# Swapping side chains on a minibinder for an NlpC/P60 protein

The target is an NlpC/P60 domain-containing protein from Bacillota, and the sequence here may be just one domain of it.

Target: MFKKKVVSLLTIGMLSAAFVSPSFVSAQTTATQSASFNLPPGVTYDPSIQPIAPLDATREDKTNAVLMVAKSQLGTPYIWGTSKDRGGSGFDCSNYTAYVYRHALGYKMSGASRVQASSVGNPVPKSQMEVGDLVIFDNGAHIGIYAGNGQMIQEGGGLKKVGYLPLKPGSYWYNHITSVKRMY

The site combines a largely hydrophobic stretch at the target's N-terminus with a surface of aromatic side chains, charges and glycine-rich loops. A 93-residue minibinder meets it mainly through its first and third helices. Nothing here is measured at the bench: the structures and the effects on binding are all computed.

Starting binder: MTEEEQELKDKKADYKKNKKEAKAAIKALKEYFKEFKKLKKEIKTAKKFEKRIKALERLFKEAVKNIDSGGFDPAVLMEIEQKLQESLEELVQ

The predicted pose of the binder on its target:
Amino acid sequence: MFKKKVVSLLTIGMLSAAFVSPSFVSAQTTATQSASFNLPPGVTYDPSIQPIAPLDATREDKTNAVLMVAKSQLGTPYIWGTSKDRGGSGFDCSNYTAYVYRHALGYKMSGASRVQASSVGNPVPKSQMEVGDLVIFDNGAHIGIYAGNGQMIQEGGGLKKVGYLPLKPGSYWYNHITSVKRMY
Amino acid sequence: MTEEEQELKDKKADYKKNKKEAKAAIKALKEYFKEFKKLKKEIKTAKKFEKRIKALERLFKEAVKNIDSGGFDPAVLMEIEQKLQESLEELVQ
């Protein structure tokens, strides 16, 4: 009886249903065409910045740049609606990801999580997730970047700072992935 | 519309959607804590489990108080659910 009650609680998955609303937005079919280096959907190039990896860099160099910028912000406090790109002292989840791809790759993209979920990046199956991918949880309720080794790096109200959370198969956050976006 | 105006509109839409969905999530988490209260009565010798659940309920009550603030983050509720599920898995092992 006790174990059956505990198993029943584990199978409820209450918050997944609450955040996976009936207003599911399909991926944008409009291709964003940009310079000769094939920017992903929802991204333009920001000519005002000198990124760590240029547009013609290898995928490996782009991944290293993304991780370098992402890790450089470890410990930065969670402050909704803020970004260091706008003079703030912190980030929210989607302002953090926009900051990372901007400084790593020169990308200009929306800092709104639901826009990143619906319109940014090329969708890939979550079984094919690679380091540097943008990871969408519950249709944009939360967002992070896959950092390898079964972890994501992200900014959220739970840790209240940029930090790592588990993202390996069977983990809570892995089960909440609604989309994985290839950014390069 | 300027790029700044569109970005503000999109962030406001994020906030509105997060608040609306959080009402359903709060209702769901209340049911989780209600069922945990029944389980605590059945396993009253597990002091480590009771402490953990009490701490999570305090965090939940704080999150509920802040739902109407401009900075509510639904990831707080998701992390509370994560910790509750981890606690349940520990109990069935």

Each trial changes the best design so far and is compared with it.

## Ala75Ser + Gln82Ala

Q: In the binder's third helix, Ala75 rests on target His142, while Gln82 touches target Tyr172 and hydrogen-bonds to Trp173. Does Ala75Ser + Gln82Ala compromise binding?

A: It doesn't; predicted binding strengthens, and both swaps carry forward. Ser75 keeps the His142 contact and adds a hydrogen bond to the backbone of target Gly157. Ala82 still touches Tyr172, and binder Glu79 takes over bonding to Trp173. The new hydroxyl plausibly helps, though neither swap is tested alone.

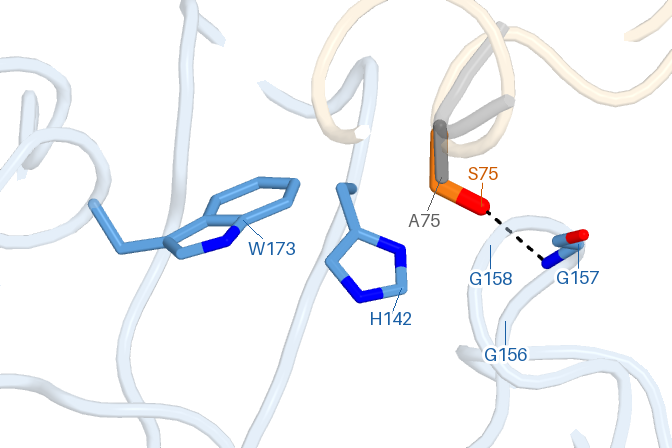
Ala75Ser, with the old side chain gray, the new one orange, and target residues including His142 and Gly157 blue. In every panel, a dashed line is a polar contact in that particular model; a bond that most other predictions lack is treated as absent in the text.

## Glu7Lys

Q: Glu7, in the binder's first helix, hydrogen-bonds to target Ser110 and the backbone of Gly111. What happens to binding in the Glu7Lys variant?

A: It is predicted to drop sharply, and the swap is discarded. No reliable pose emerges, perhaps because lysine cannot accept hydrogen bonds as a carboxylate does.

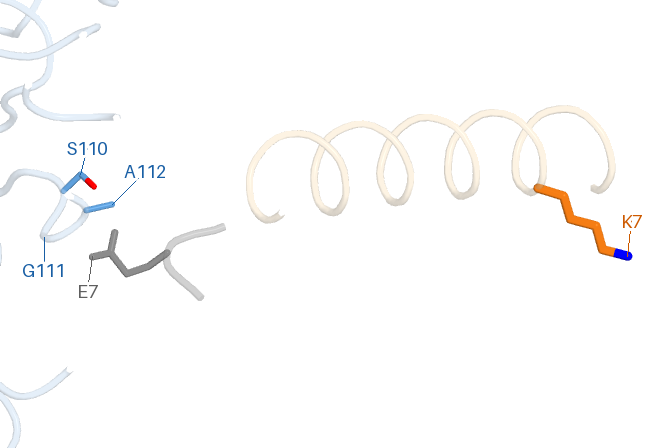
Glu7Lys laid onto the earlier pose, beside target Ser110, Gly111 and Ala112.

## Asn18Glu

Q: Farther along that helix, binder Asn18 hydrogen-bonds to target Arg114. Is Asn18Glu bad news for binding?

A: Yes, the prediction is very bad news, so Asn18 stays. The variant cannot be placed with confidence. Glutamate beside arginine sounds attractive, but binder Asp14 and Glu21 are already nearby, and a longer, charged side chain may crowd them.

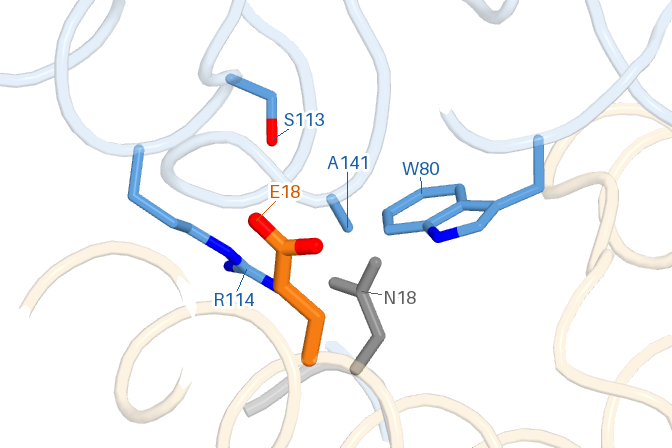
Asn18Glu superimposed on the earlier pose, with target Trp80, Ser113 and Arg114.

## Gly71Lys

Q: Gly71, in a binder loop, only grazes target Trp80. Would Gly71Lys tighten or loosen the grip?

A: Tighten it, according to the model, and the swap is kept. Lys71 lies against Trp80, which binder Lys11 now touches too. Lysine's run of methylene groups probably covers part of the indole ring that glycine cannot reach.

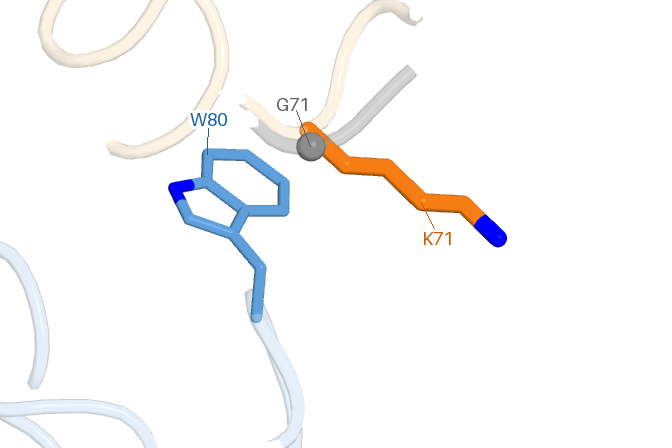
Gly71Lys next to target Trp80.

## Lys11Leu + Val76Ile

Q: Binder Lys11, in the first helix, forms a salt bridge with target Asp92, hydrogen-bonds to Ser94 and the Gly111 backbone, and touches Trp80 and Ala112. Binder Val76, in the third, meets target Gly157. Does Lys11Leu + Val76Ile strengthen binding?

A: No, computed binding gets much weaker, and both swaps are dropped. The binder adopts a different pose, with Leu11 lacking a stable partner and Ile76 against target Arg86. Losing lysine's polar network is the likelier cause, but the bulkier isoleucine may contribute.

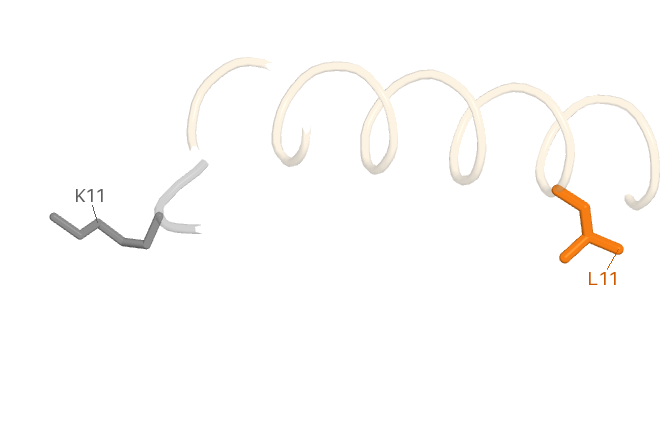
Lys11Leu, with the old binder laid onto the new pose and no target residue near enough to draw.

## Lys17Phe + Met78Val

Q: Binder Lys17, in the first helix, leans on target Arg114. Binder Met78, in the third, nestles among target Asp138, His142, Tyr172, Trp173 and His176. Can Lys17Phe + Met78Val out-bind the best design so far?

A: No, it is predicted to fall far short and is set aside. There is no trustworthy pose to inspect. Short, branched valine may underfill methionine's pocket, although Phe17 could share the blame.

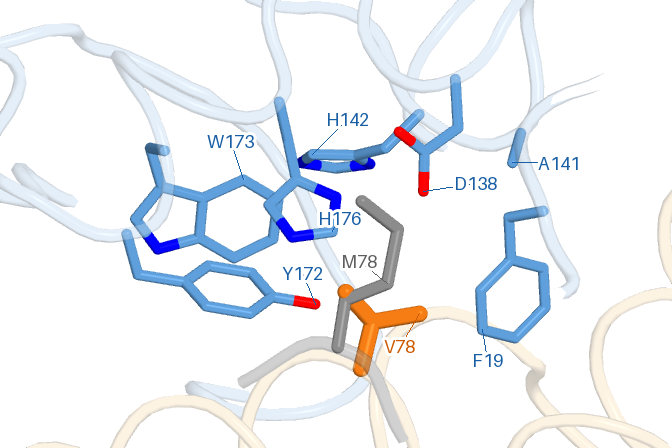
Met78Val laid onto the earlier pose, among target Asp138, His142, Tyr172 and Trp173.

## Ile43Val

Q: Ile43, in the loop after the binder's first helix, touches target Phe2. Tell me if Ile43Val compromises binding.

A: It doesn't; modelled binding improves, and Val43 is adopted. Valine touches the same Phe2, so the contacts don't explain the gain.

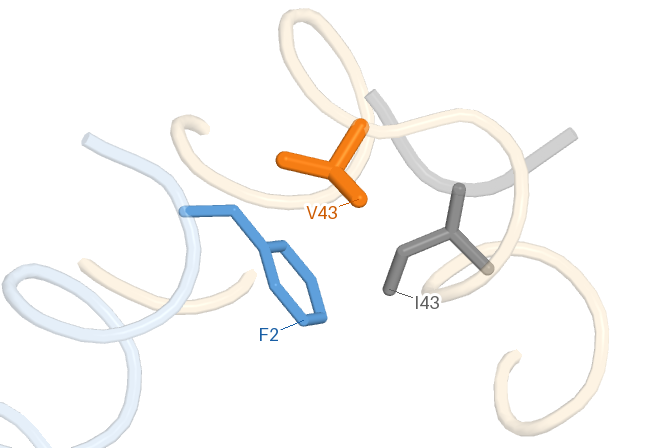
Ile43Val beside target Phe2, with the old binder laid onto the new pose.

## Phe72Gly

Q: The binder's loop residue Phe72 makes only glancing contact with target Trp80. What happens to binding with Phe72Gly?

A: It is expected to fall steeply, so Phe72 remains. The model finds no convincing placement. Replacing a large ring with flexible glycine may unsettle the loop that presents binder Lys71 and Asp73.

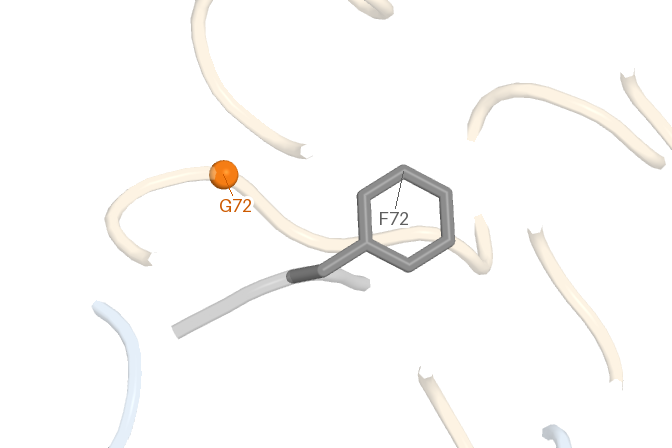
Phe72Gly overlaid on the earlier pose, with no target residue close enough to show.

## Asp10Arg + Asp14Leu

Q: In the binder's first helix, Asp10 touches target Val115. Binder Asp14 sits against target Trp80 and Ala112, hydrogen-bonding to the Ser113 side chain and the backbone of Ser113 and Arg114. Is Asp10Arg + Asp14Leu bad news?

A: Yes, predicted binding is far worse, and neither swap survives. The pose becomes uncertain. Asp14 appears to cap the start of a target helix, which leucine cannot do, and Arg10 may be repelled by target Arg114. This trial cannot separate the two effects.

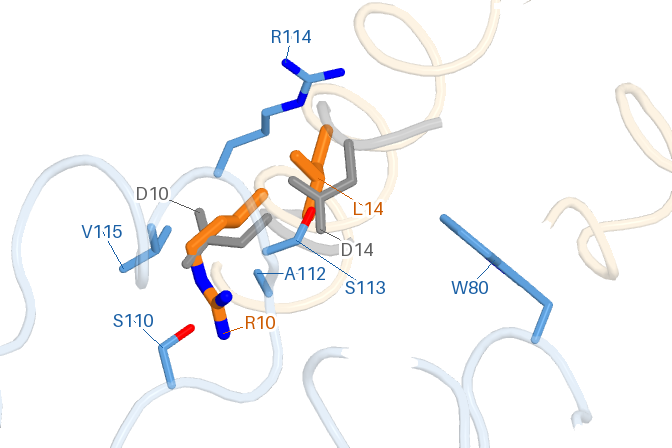
Asp10Arg + Asp14Leu laid onto the earlier pose, near target Ser113, Arg114 and Val115.

## Ala82Gly

Q: Binder Ala82, in the third helix, rests against target Tyr172. Would Ala82Gly tighten or loosen the grip?

A: Loosen it, the model predicts, so alanine stays. Gly82 hardly reaches Tyr172, and binder Glu79 loses its hydrogen bond to target Trp173. Removing the methyl group probably costs both packing and helix stability, outweighing contacts gained elsewhere.

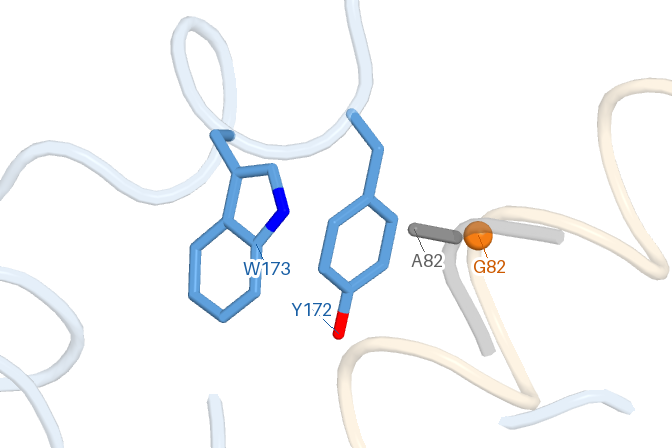
Ala82Gly with target Tyr172 and Trp173.

## Asp73Gln

Q: From a binder loop, Asp73 hydrogen-bonds to target Tyr78 and the Gly157 backbone. Does Asp73Gln strengthen binding?

A: No, modelled binding gets far weaker, and the swap is rejected. Gln73 touches both residues but hydrogen-bonds to neither, and binder Lys71 comes away from target Trp80. Aspartate's short reach and charge seem to suit this spot.

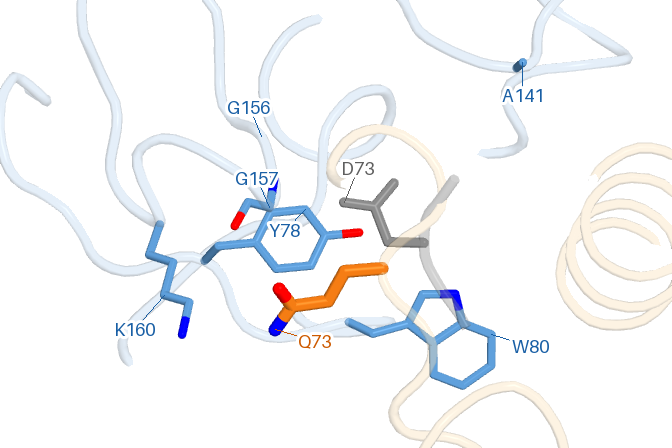
Asp73Gln among target Tyr78, Trp80 and Gly157.

## Met78Leu

Q: In the current pose, binder Met78 is surrounded by target Phe19, Asp138, Tyr172, Trp173 and His176. Can Met78Leu out-bind the best design so far?

A: No, it falls short in the prediction, and methionine is retained. Leu78 keeps most neighbours but loses His176, while binder Glu79 trades its bond to target Trp173 for the Gly158 and Leu159 backbone. A long, unbranched side chain may fit this pocket better, consistent with the earlier valine variant.

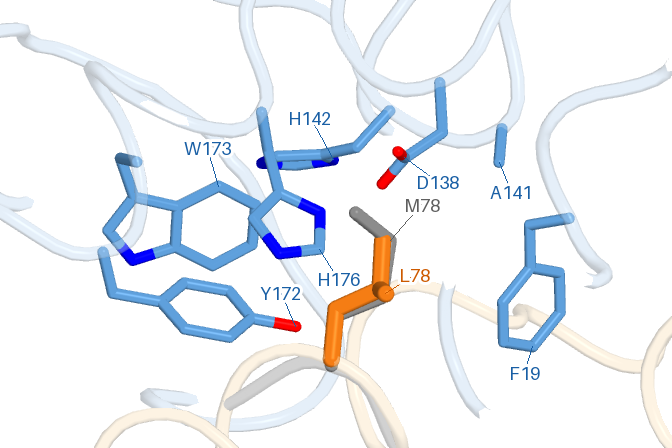
Met78Leu amid target Phe19, Asp138, Tyr172, Trp173 and His176.

## Tyr32Leu + Lys71Arg

Q: Binder Tyr32, in the first helix, contacts target Leu9, and the binder's loop residue Lys71 lies on target Trp80. Tell me if Tyr32Leu + Lys71Arg compromises binding.

A: Yes, predicted binding is badly compromised, and the pair is discarded. Leu32 still reaches Leu9, but Arg71 has no lasting target contact. That suggests positive charge alone is not enough at 71, though losing the tyrosine ring may also matter.

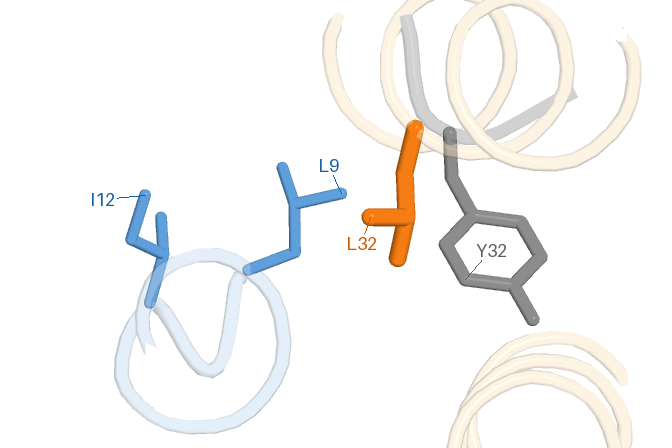
Tyr32Leu beside target Leu9 and Ile12.

## Glu79Ile

Q: Glu79, in the binder's third helix, touches target Gly158 and Leu165 and hydrogen-bonds to Trp173. What happens to binding in the Glu79Ile variant?

A: Computed binding goes down a long way, so Glu79 stays. No dependable pose is found. Isoleucine cannot supply the hydrogen bond, and its branched shape may fit poorly against the target's glycine loop.

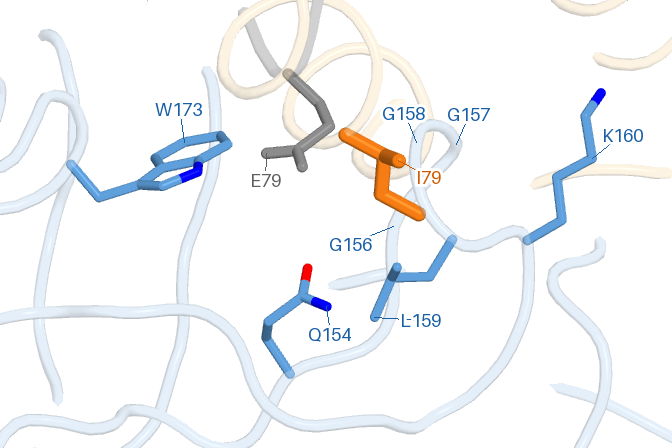
Glu79Ile superimposed on the earlier pose, with target Gly157, Gly158 and Trp173.

## Val43Trp + Leu91Met

Q: The binder's loop residue Val43 touches target Phe2, and its third-helix Leu91 touches target Val6. Is Val43Trp + Leu91Met bad news for binding?

A: No, the prediction is good news, and both swaps are kept. Trp43 spans Phe2 and Val6, binder Glu42 gains contact with Phe2, and Met91 has no consistent target partner. The broad indole may cover this hydrophobic patch better, but it is not tested alone. Size is unlikely to be the whole story, since valine outdoes the larger isoleucine here.

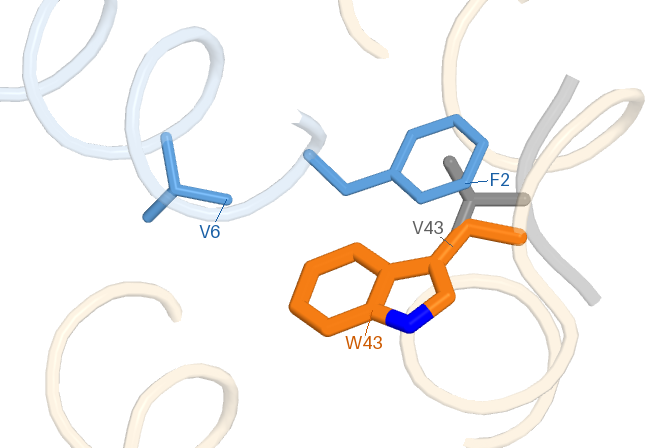
Val43Trp with target Phe2 and Val6.

## The resulting design

The best design overall carries Ile43Trp + Gly71Lys + Ala75Ser + Gln82Ala + Leu91Met. It is predicted to bind far better than the start, with a confidently modelled interface.

Final binder: MTEEEQELKDKKADYKKNKKEAKAAIKALKEYFKEFKKLKKEWKTAKKFEKRIKALERLFKEAVKNIDSGKFDPSVLMEIEAKLQESLEEMVQ

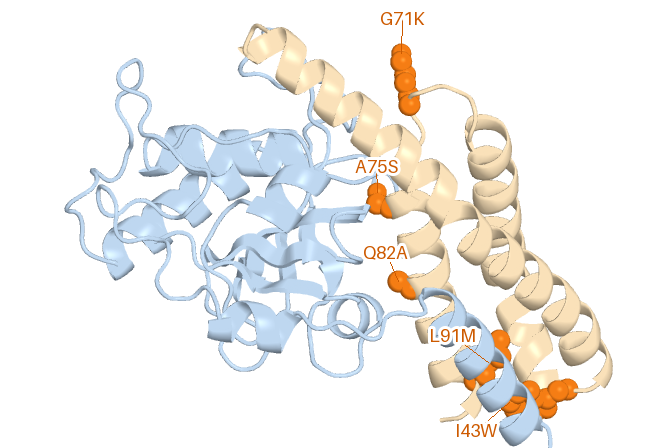
The whole final complex, with the target pale blue, the binder pale orange, and side chains that differ from the start as orange spheres.

## What this target wants from a binder

Along the binder's first helix, the predictions favor specific polar partners: Glu7 for the target's Gly111 backbone, Lys11 for target Asp92, Asp14 for target Ser113 and Arg114, and neutral Asn18 for that same arginine. The evidence for Lys11 and Asp14 comes from paired swaps.

In the loop before the third helix, they favor Lys71 against target Trp80, a retained Phe72, and Asp73 bonding to target Tyr78 and Gly157. The helix itself does best with a small hydroxyl at 75, flexible methionine in the aromatic pocket at 78, glutamate at 79 and alanine at 82. Near target Phe2, the preferred combination is tryptophan at binder position 43 with methionine at 91.

The predictions argue against reversing charges, replacing hydrogen-bonding side chains with hydrophobic ones, branching at 78, and glycine at 72 or 82. Even a residue that scarcely meets the target may be holding its neighbours in place.